# Mutations in a minibinder against a CheX-like protein

The target was a chemotaxis phosphatase CheX-like domain-containing protein from Acidobacteriaceae.

Target sequence: MSVEQISATLQTAMTEVLESMCFILPGEPVDMAAFAGEPWMEHTLTFHGPEEGRFGIRAPRPVAVRIASDFLGEDPVDLSEQQVGEVMNELANMVCGNVLGHCYHDHAFALTSPTMMNPVTQEQGAQFDWEEGVLVAWVKTY

Starting binder sequence: MLRVTVRAGDVEFERVYGVEFKYQLLDVFIKARRSVPLDRKTVREAWEKLKEAYDLIAAGAERATVTVTDKDGNTLTITLEPVG

Predicted complex (target, then binder):
Amino acid sequence: MSVEQISATLQTAMTEVLESMCFILPGEPVDMAAFAGEPWMEHTLTFHGPEEGRFGIRAPRPVAVRIASDFLGEDPVDLSEQQVGEVMNELANMVCGNVLGHCYHDHAFALTSPTMMNPVTQEQGAQFDWEEGVLVAWVKTY
Amino acid sequence: MLRVTVRAGDVEFERVYGVEFKYQLLDVFIKARRSVPLDRKTVREAWEKLKEAYDLIAAGAERATVTVTDKDGNTLTITLEPVG
Repeated sequence: MSVEQISATLQTAMTEVLESMCFILPGEPVDMAAFAGEPWMEHTLTFHGPEEGRFGIRAPRPVAVRIASDFLGEDPVDLSEQQVGEVMNELANMVCGNVLGHCYHDHAFALTSPTMMNPVTQEQGAQFDWEEGVLVAWVKTY
Repeated sequence: MLRVTVRAGDVEFERVYGVEFKYQLLDVFIKARRSVPLDRKTVREAWEKLKEAYDLIAAGAERATVTVTDKDGNTLTITLEPVG
């Protein structure tokens, strides 16, 4: 598995998940001033199989909270930090799994459970923008 | 190997996967989901049930089937069978 193949698929796989599973469509980039002073949340996992590497997603915390509110059907003010983190872990699994499904549907991978990364990395990858948020996904193979 | 059979609206297809990470099935799930106009609540229910079905297969079941029907009567069926 090449970094080029995974990287070329990353944007498409992330877009499919956001559109088809989260019902989020691409749009004009959000005004980042709305997130001034807000921390970003980043969740990462490792994968092991025909290739070995690390995968991550990150978003401004208010964006993560909004996604979690929609996934769980709960008001944002009623969400715990753990609930938001669990939804971000699920999202990381979905995007990573979709990438591997596209690239390697006939190969087996073992993945670690996603965990929140502190401090947030500056890894570059694919970026998905819409009117209310932004999501970044990245992959690094060894 | 796992045979995944999808019936979604007027579409039926199957694909064989070498899957050990259930989220790799999201590729075929998204294709299935796009073949029938399910509401968002039903799409999420179907995905949760598919993950559970995979867990049954991993635990030794010879077949597991997910069927969901939304309020408008739109139906998605996915069947998992080990093969080989």

All structures were computer models, and the binding outcomes were predicted from them rather than measured.

## E20->G

The binder mutation E20->G was predicted to strengthen binding. The loop glutamate had rested against target A108, whereas glycine only grazed A108 and F109. Binder Q24 traded a hydrogen bond to the backbone of target Y104 for one to F109, and binder R15 gained one to target H105, so glycine may have let the region resettle. This design became the template, the running best on which further mutations were made.

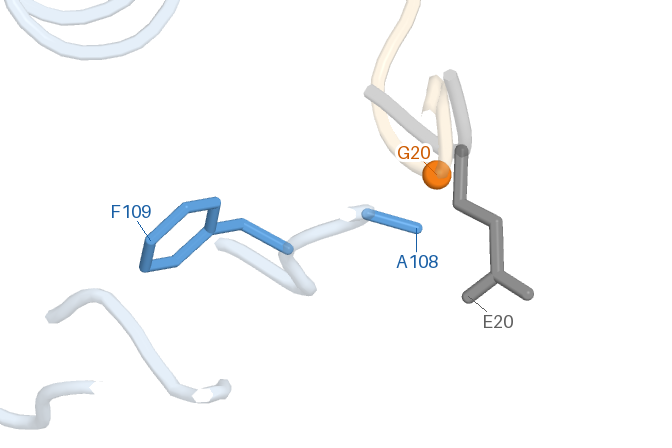
E20->G beside target A108 and F109, with the old side chain gray, the new one orange and target residues blue. These views use one predicted model apiece and draw its polar contacts as dashes; the text counts only contacts that most of the models share.

## L26->K

With L26->K, predicted affinity decreased sharply. Leucine in the first helix had lain against target M21 and M94, and the lysine design could not be placed with confidence. Burying a charge between methionines was the likely cost.

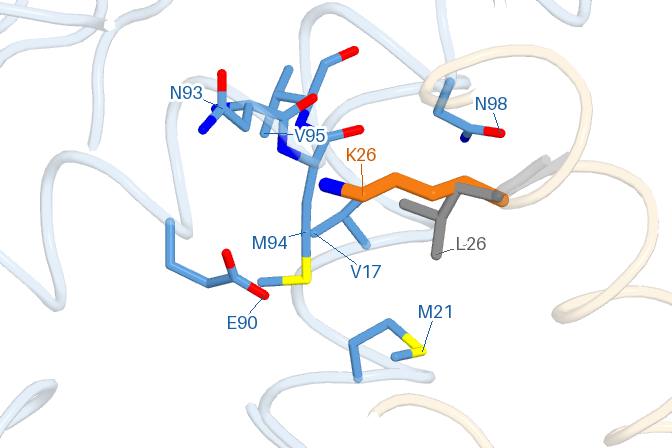
L26->K laid onto the template's pose, near target M21, M94 and N98.

## Y17->K/Y23->K

The Y17->K/Y23->K design came out far behind in the prediction. Binder Y17, on the second strand, had touched target H105, while Y23, on the first helix, had hydrogen-bonded to target E90 and covered N93 and M94. No reliable pose emerged, and neither lysine could be blamed alone.

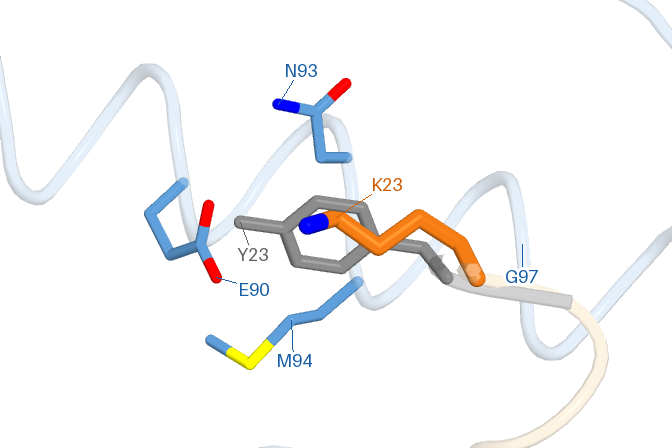
Y23->K with target E90, N93, M94 and G97.

## L26->I/D27->N

L26->I/D27->N was expected to help and became the template. Isoleucine kept the contacts with target M21 and M94 and also reached G97 and N98. Asparagine hydrogen-bonded to target N98 and removed a negative charge near target E16. Better packing, less repulsion or both may have outweighed the loss of salt bridges from binder R40 and R44 to target D70.

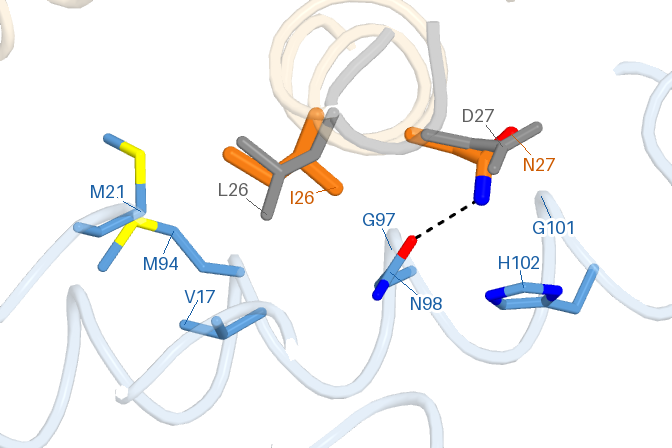
L26->I/D27->N among target M21, M94, G97, N98 and G101.

## R33->N/W47->Y

R33->N/W47->Y was predicted to weaken binding. In the first helix, the shorter asparagine lost arginine's hydrogen bond to the backbone of target S20 and its contact with F23. In the second, tyrosine still met target M21 and M94 but lacked tryptophan's hydrogen bond to E90. Either loss could have mattered.

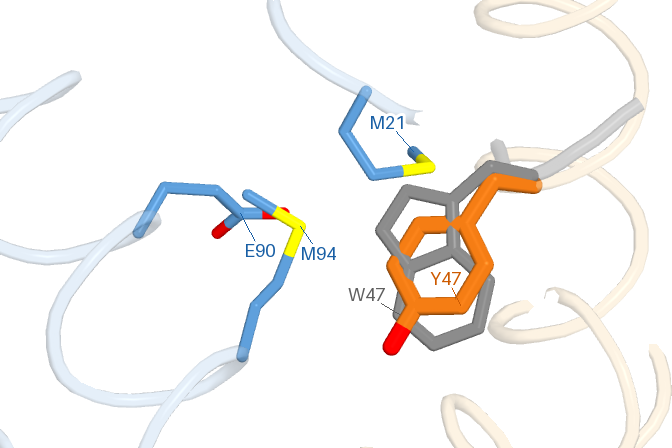
W47->Y beside target M21, E90 and M94.

## P37->D

P37->D left predicted affinity essentially unchanged and was not kept. Neither residue at this loop position made a lasting contact with the target.

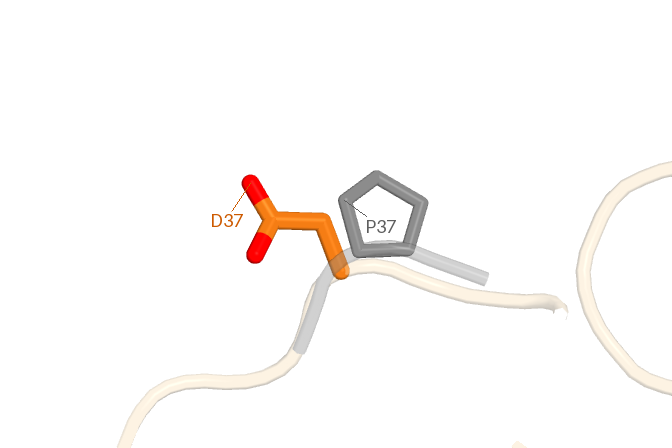
P37->D, with no target residue near enough to show.

## G18->H/Y23->S

The G18->H/Y23->S design was expected to be a weaker binder. Histidine exchanged the loop's backbone hydrogen bond to target H105 for contacts with D106, H107 and A108. Serine touched only target N93, giving up tyrosine's hold on E90 and M94. The missing ring was a plausible cause, though it was not tested separately.

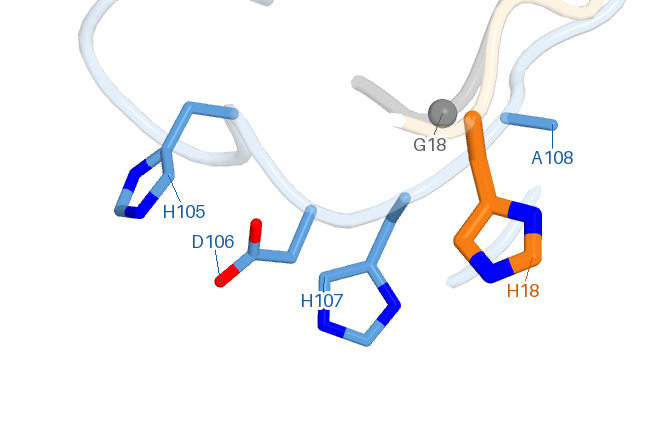
G18->H along target H105 to A108.

## W47->I

Predicted affinity decreased with W47->I. Isoleucine retained target M21 but lost M94 and the hydrogen bond to E90, and binder I26 slipped away from target G97 and N98. Hydrophobicity alone apparently could not replace an indole, which offered both a broad face and a hydrogen-bond donor.

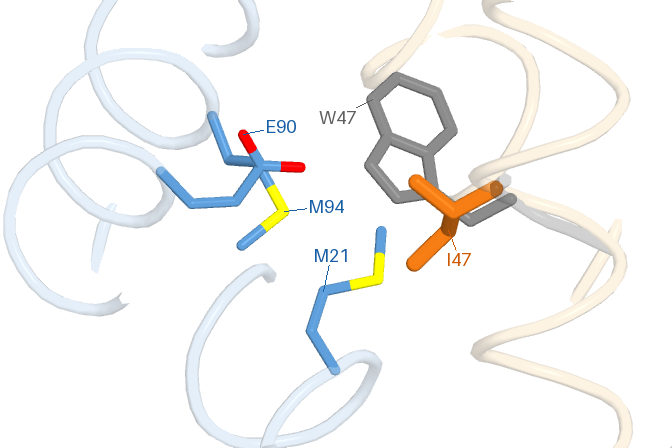
W47->I with target M21, E90 and M94.

## G18->S/R33->N

G18->S/R33->N came out level in the prediction, so the template stayed. Serine hydrogen-bonded to the backbone of target D106, replacing glycine's bond to H105, and touched H107 and A108. Asparagine again only brushed target S20. Either binder R33 was dispensable or the new contacts offset its loss.

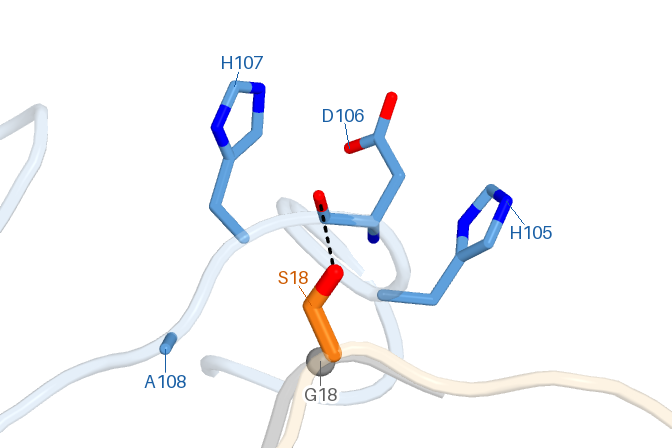
G18->S along target H105 to A108.

## R34->E

R34->E was expected neither to help nor to hurt and was set aside. Reversing this charge in the first helix removed a salt bridge to target E16, while contacts around binder F21 rearranged. The bridge seemed to contribute little, as is common for charge pairs exposed to water.

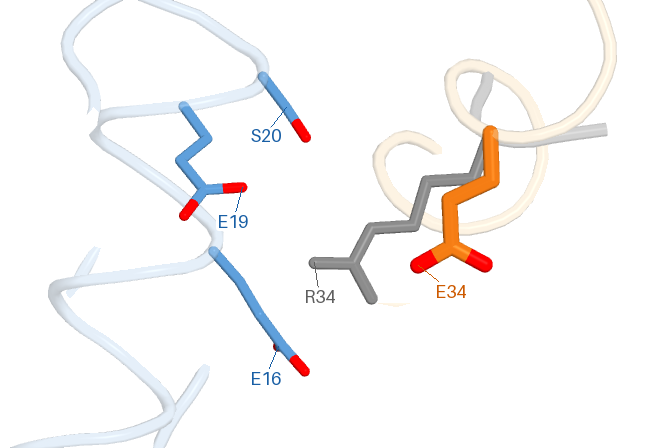
R34->E near target E16, E19 and S20.

## F21->N/Y23->E

F21->N/Y23->E was expected to hurt. Asparagine preserved the loop's contacts with target F109 and L111 and added a hydrogen bond to the F109 backbone. Glutamate lost target M94 and put a negative charge beside E90, where tyrosine had formed a hydrogen bond. That repulsion offered a likely, though unproven, explanation.

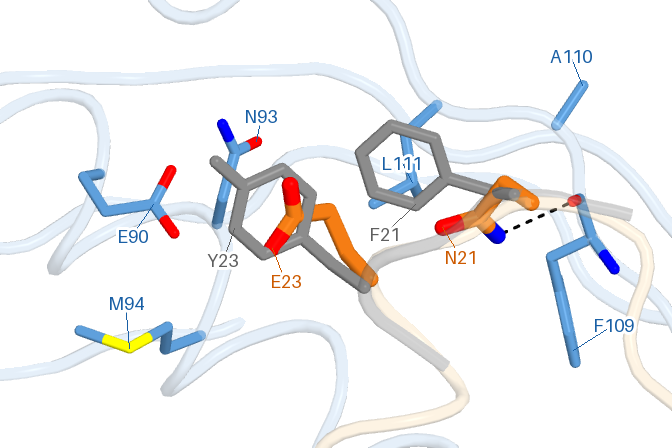
F21->N/Y23->E among target E90, N93, M94, F109 and L111.

## M1->I/R40->Q

M1->I/R40->Q was predicted to weaken binding greatly. The binder's first residue only skimmed target D106, before and after. In the second helix, glutamine stayed against target F23 but lost arginine's hydrogen bond to the D70 backbone, and binder R15 released target H105. These modest changes did not explain so large a drop.

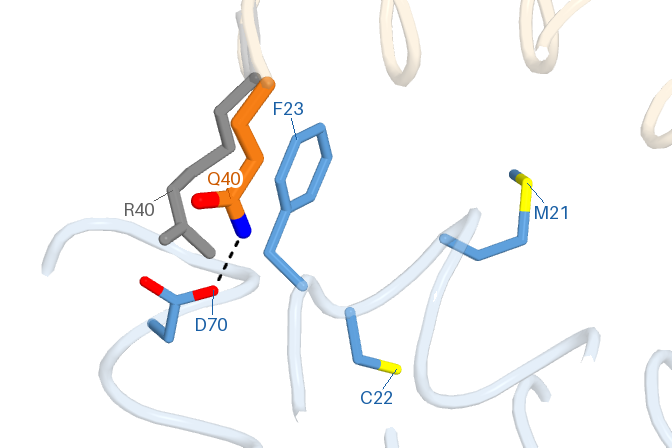
R40->Q beside target M21, C22, F23 and D70.

## Y23->F/D39->E

The Y23->F/D39->E design came out behind in the prediction. The ring left target E90, N93 and M94 for L100 and the loop around F109, and binder G18 and F21 lost their backbone hydrogen bonds to the target. Loop position 39 gave up only a faint contact with target F23. The shift suggested that tyrosine's hydroxyl had helped position the ring.

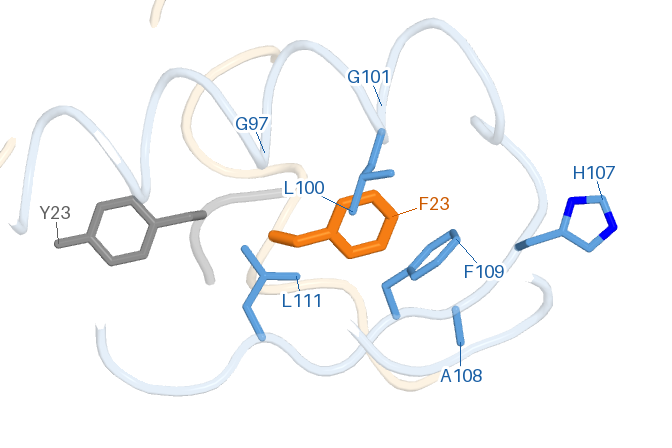
Y23->F near target L100, H107, A108, F109 and L111.

## V43->A/W47->Y

With V43->A/W47->Y, predicted affinity decreased. Valine in the second helix had fitted against target M21 and F23, whereas alanine scarcely reached F23. Tyrosine again lacked the hydrogen bond to target E90. Both designs containing W47->Y had fallen behind, although neither isolated it.

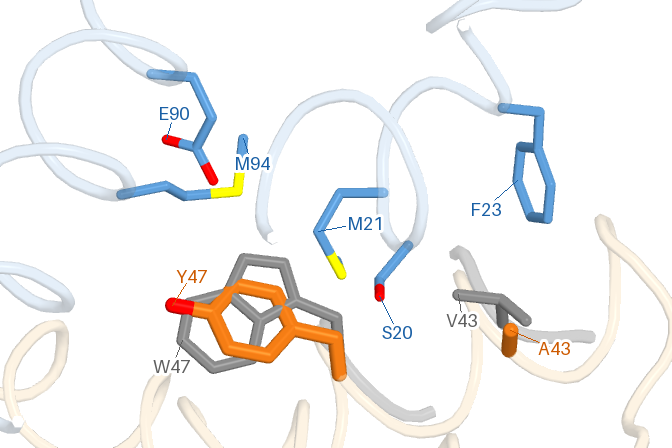
V43->A/W47->Y with target M21, F23, E90 and M94.

## L38->S

L38->S made no appreciable difference to predicted binding and was not adopted. Like neighboring position 37, this loop site had no steady partner on the target with either side chain.

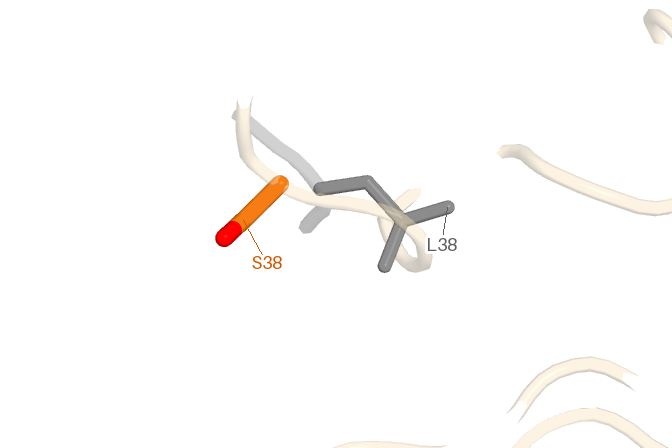
L38->S, with no target residue close enough to draw.

## R40->F

The R40->F design was expected to bind about as well as the template, which was retained. Phenylalanine lost the hydrogen bond to the backbone of target D70 but spread across M21, C22 and F23. Added nonpolar contact may have compensated, and a positive charge did not appear essential here.

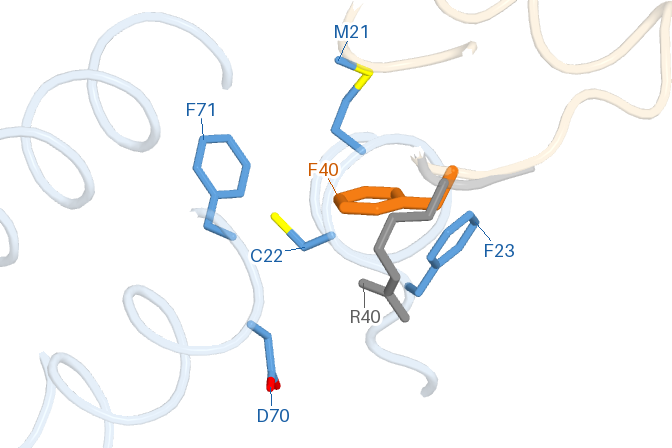
R40->F beside target M21, C22, F23 and D70.

## G18->P/F21->N

Predicted affinity increased with G18->P/F21->N, and this design became the template. Proline, lacking a backbone NH, gave up the hydrogen bond to target H105 and nestled against D106, H107 and A108. Asparagine bonded to the backbone of target F109, replacing a backbone-to-backbone bond, and kept the L111 contact. A stiffer, better-fitting loop may have helped, but neither mutation was tried alone. The result also made Y23->E the likelier cause of the earlier F21->N/Y23->E setback.

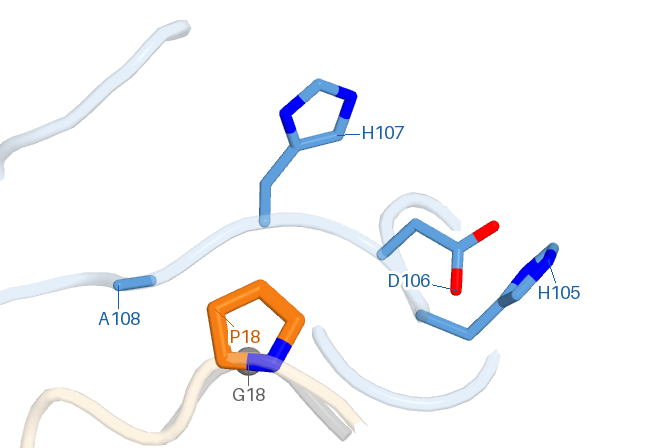
G18->P along target H105 to A108.

## N27->I

N27->I left the prediction about even and was not carried forward. Isoleucine exchanged a hydrogen bond to target N98 for packing against G101 and H102, apparently a fair trade.

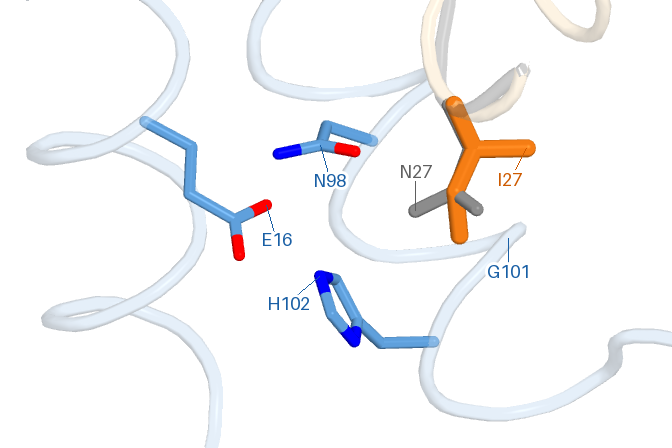
N27->I near target E16, N98, G101 and H102.

## I26->Y/R44->S

The I26->Y/R44->S design was expected to be a much weaker binder. Tyrosine still met target M21 and M94 and reached V17, but binder F29 lost target M21, and binder I30 lost target V17 and S20. In the second helix, serine gave up arginine's packing and hydrogen bond with target L72. The bulky ring may have wedged the first helix away, though the arginine's loss could also have contributed.

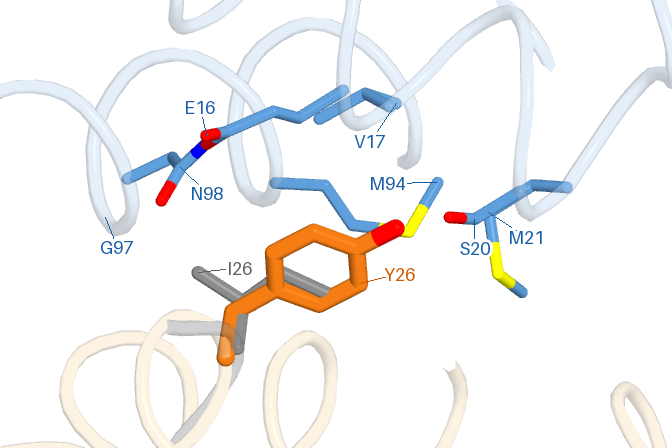
I26->Y among target V17, S20, M21, M94 and N98.

## The final design: G18->P/E20->G/F21->N/L26->I/D27->N

The best design combined these five mutations and came out far ahead of the start in the prediction, with a confidently modeled interface.

Final binder sequence: MLRVTVRAGDVEFERVYPVGNKYQLINVFIKARRSVPLDRKTVREAWEKLKEAYDLIAAGAERATVTVTDKDGNTLTITLEPVG

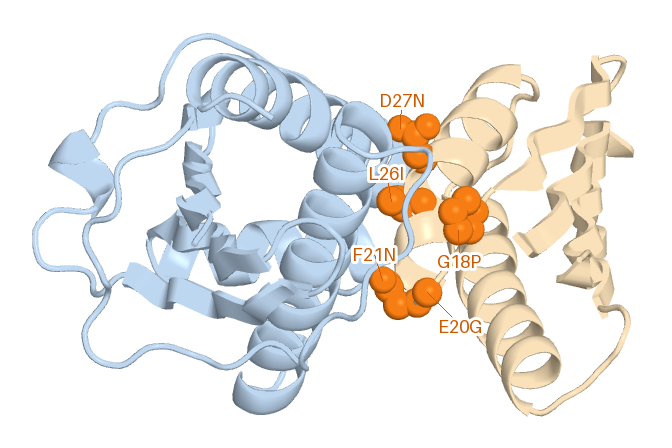
The final complex, with the target pale blue, the binder pale orange and side chains that differ from the start as orange spheres.

The predictions favored a binder that covered target M21 and M94 with nonpolar side chains and offered hydrogen bonds to E90. Binder Y23 and W47 combined ring packing with such bonds, and every design replacing either fell behind. Binder position 26 suited a medium aliphatic residue, with F29, I30 and V43 extending the nonpolar surface. Against the target loop from D106 to L111, the preferred binder combination was P18, G20 and N21.

Other binder positions allowed more choice. Position 27 accepted uncharged asparagine or isoleucine, position 40 accepted arginine or phenylalanine against target F23, and positions 34, 37 and 38 tolerated the mutations tried. The predictions argued most directly against lysine at 26 and isoleucine at 47. Paired mutations also cautioned against a charged, small or hydroxyl-free residue at 23, a bulky ring at 26, glutamine at 40, and shortened side chains at 43 and 44.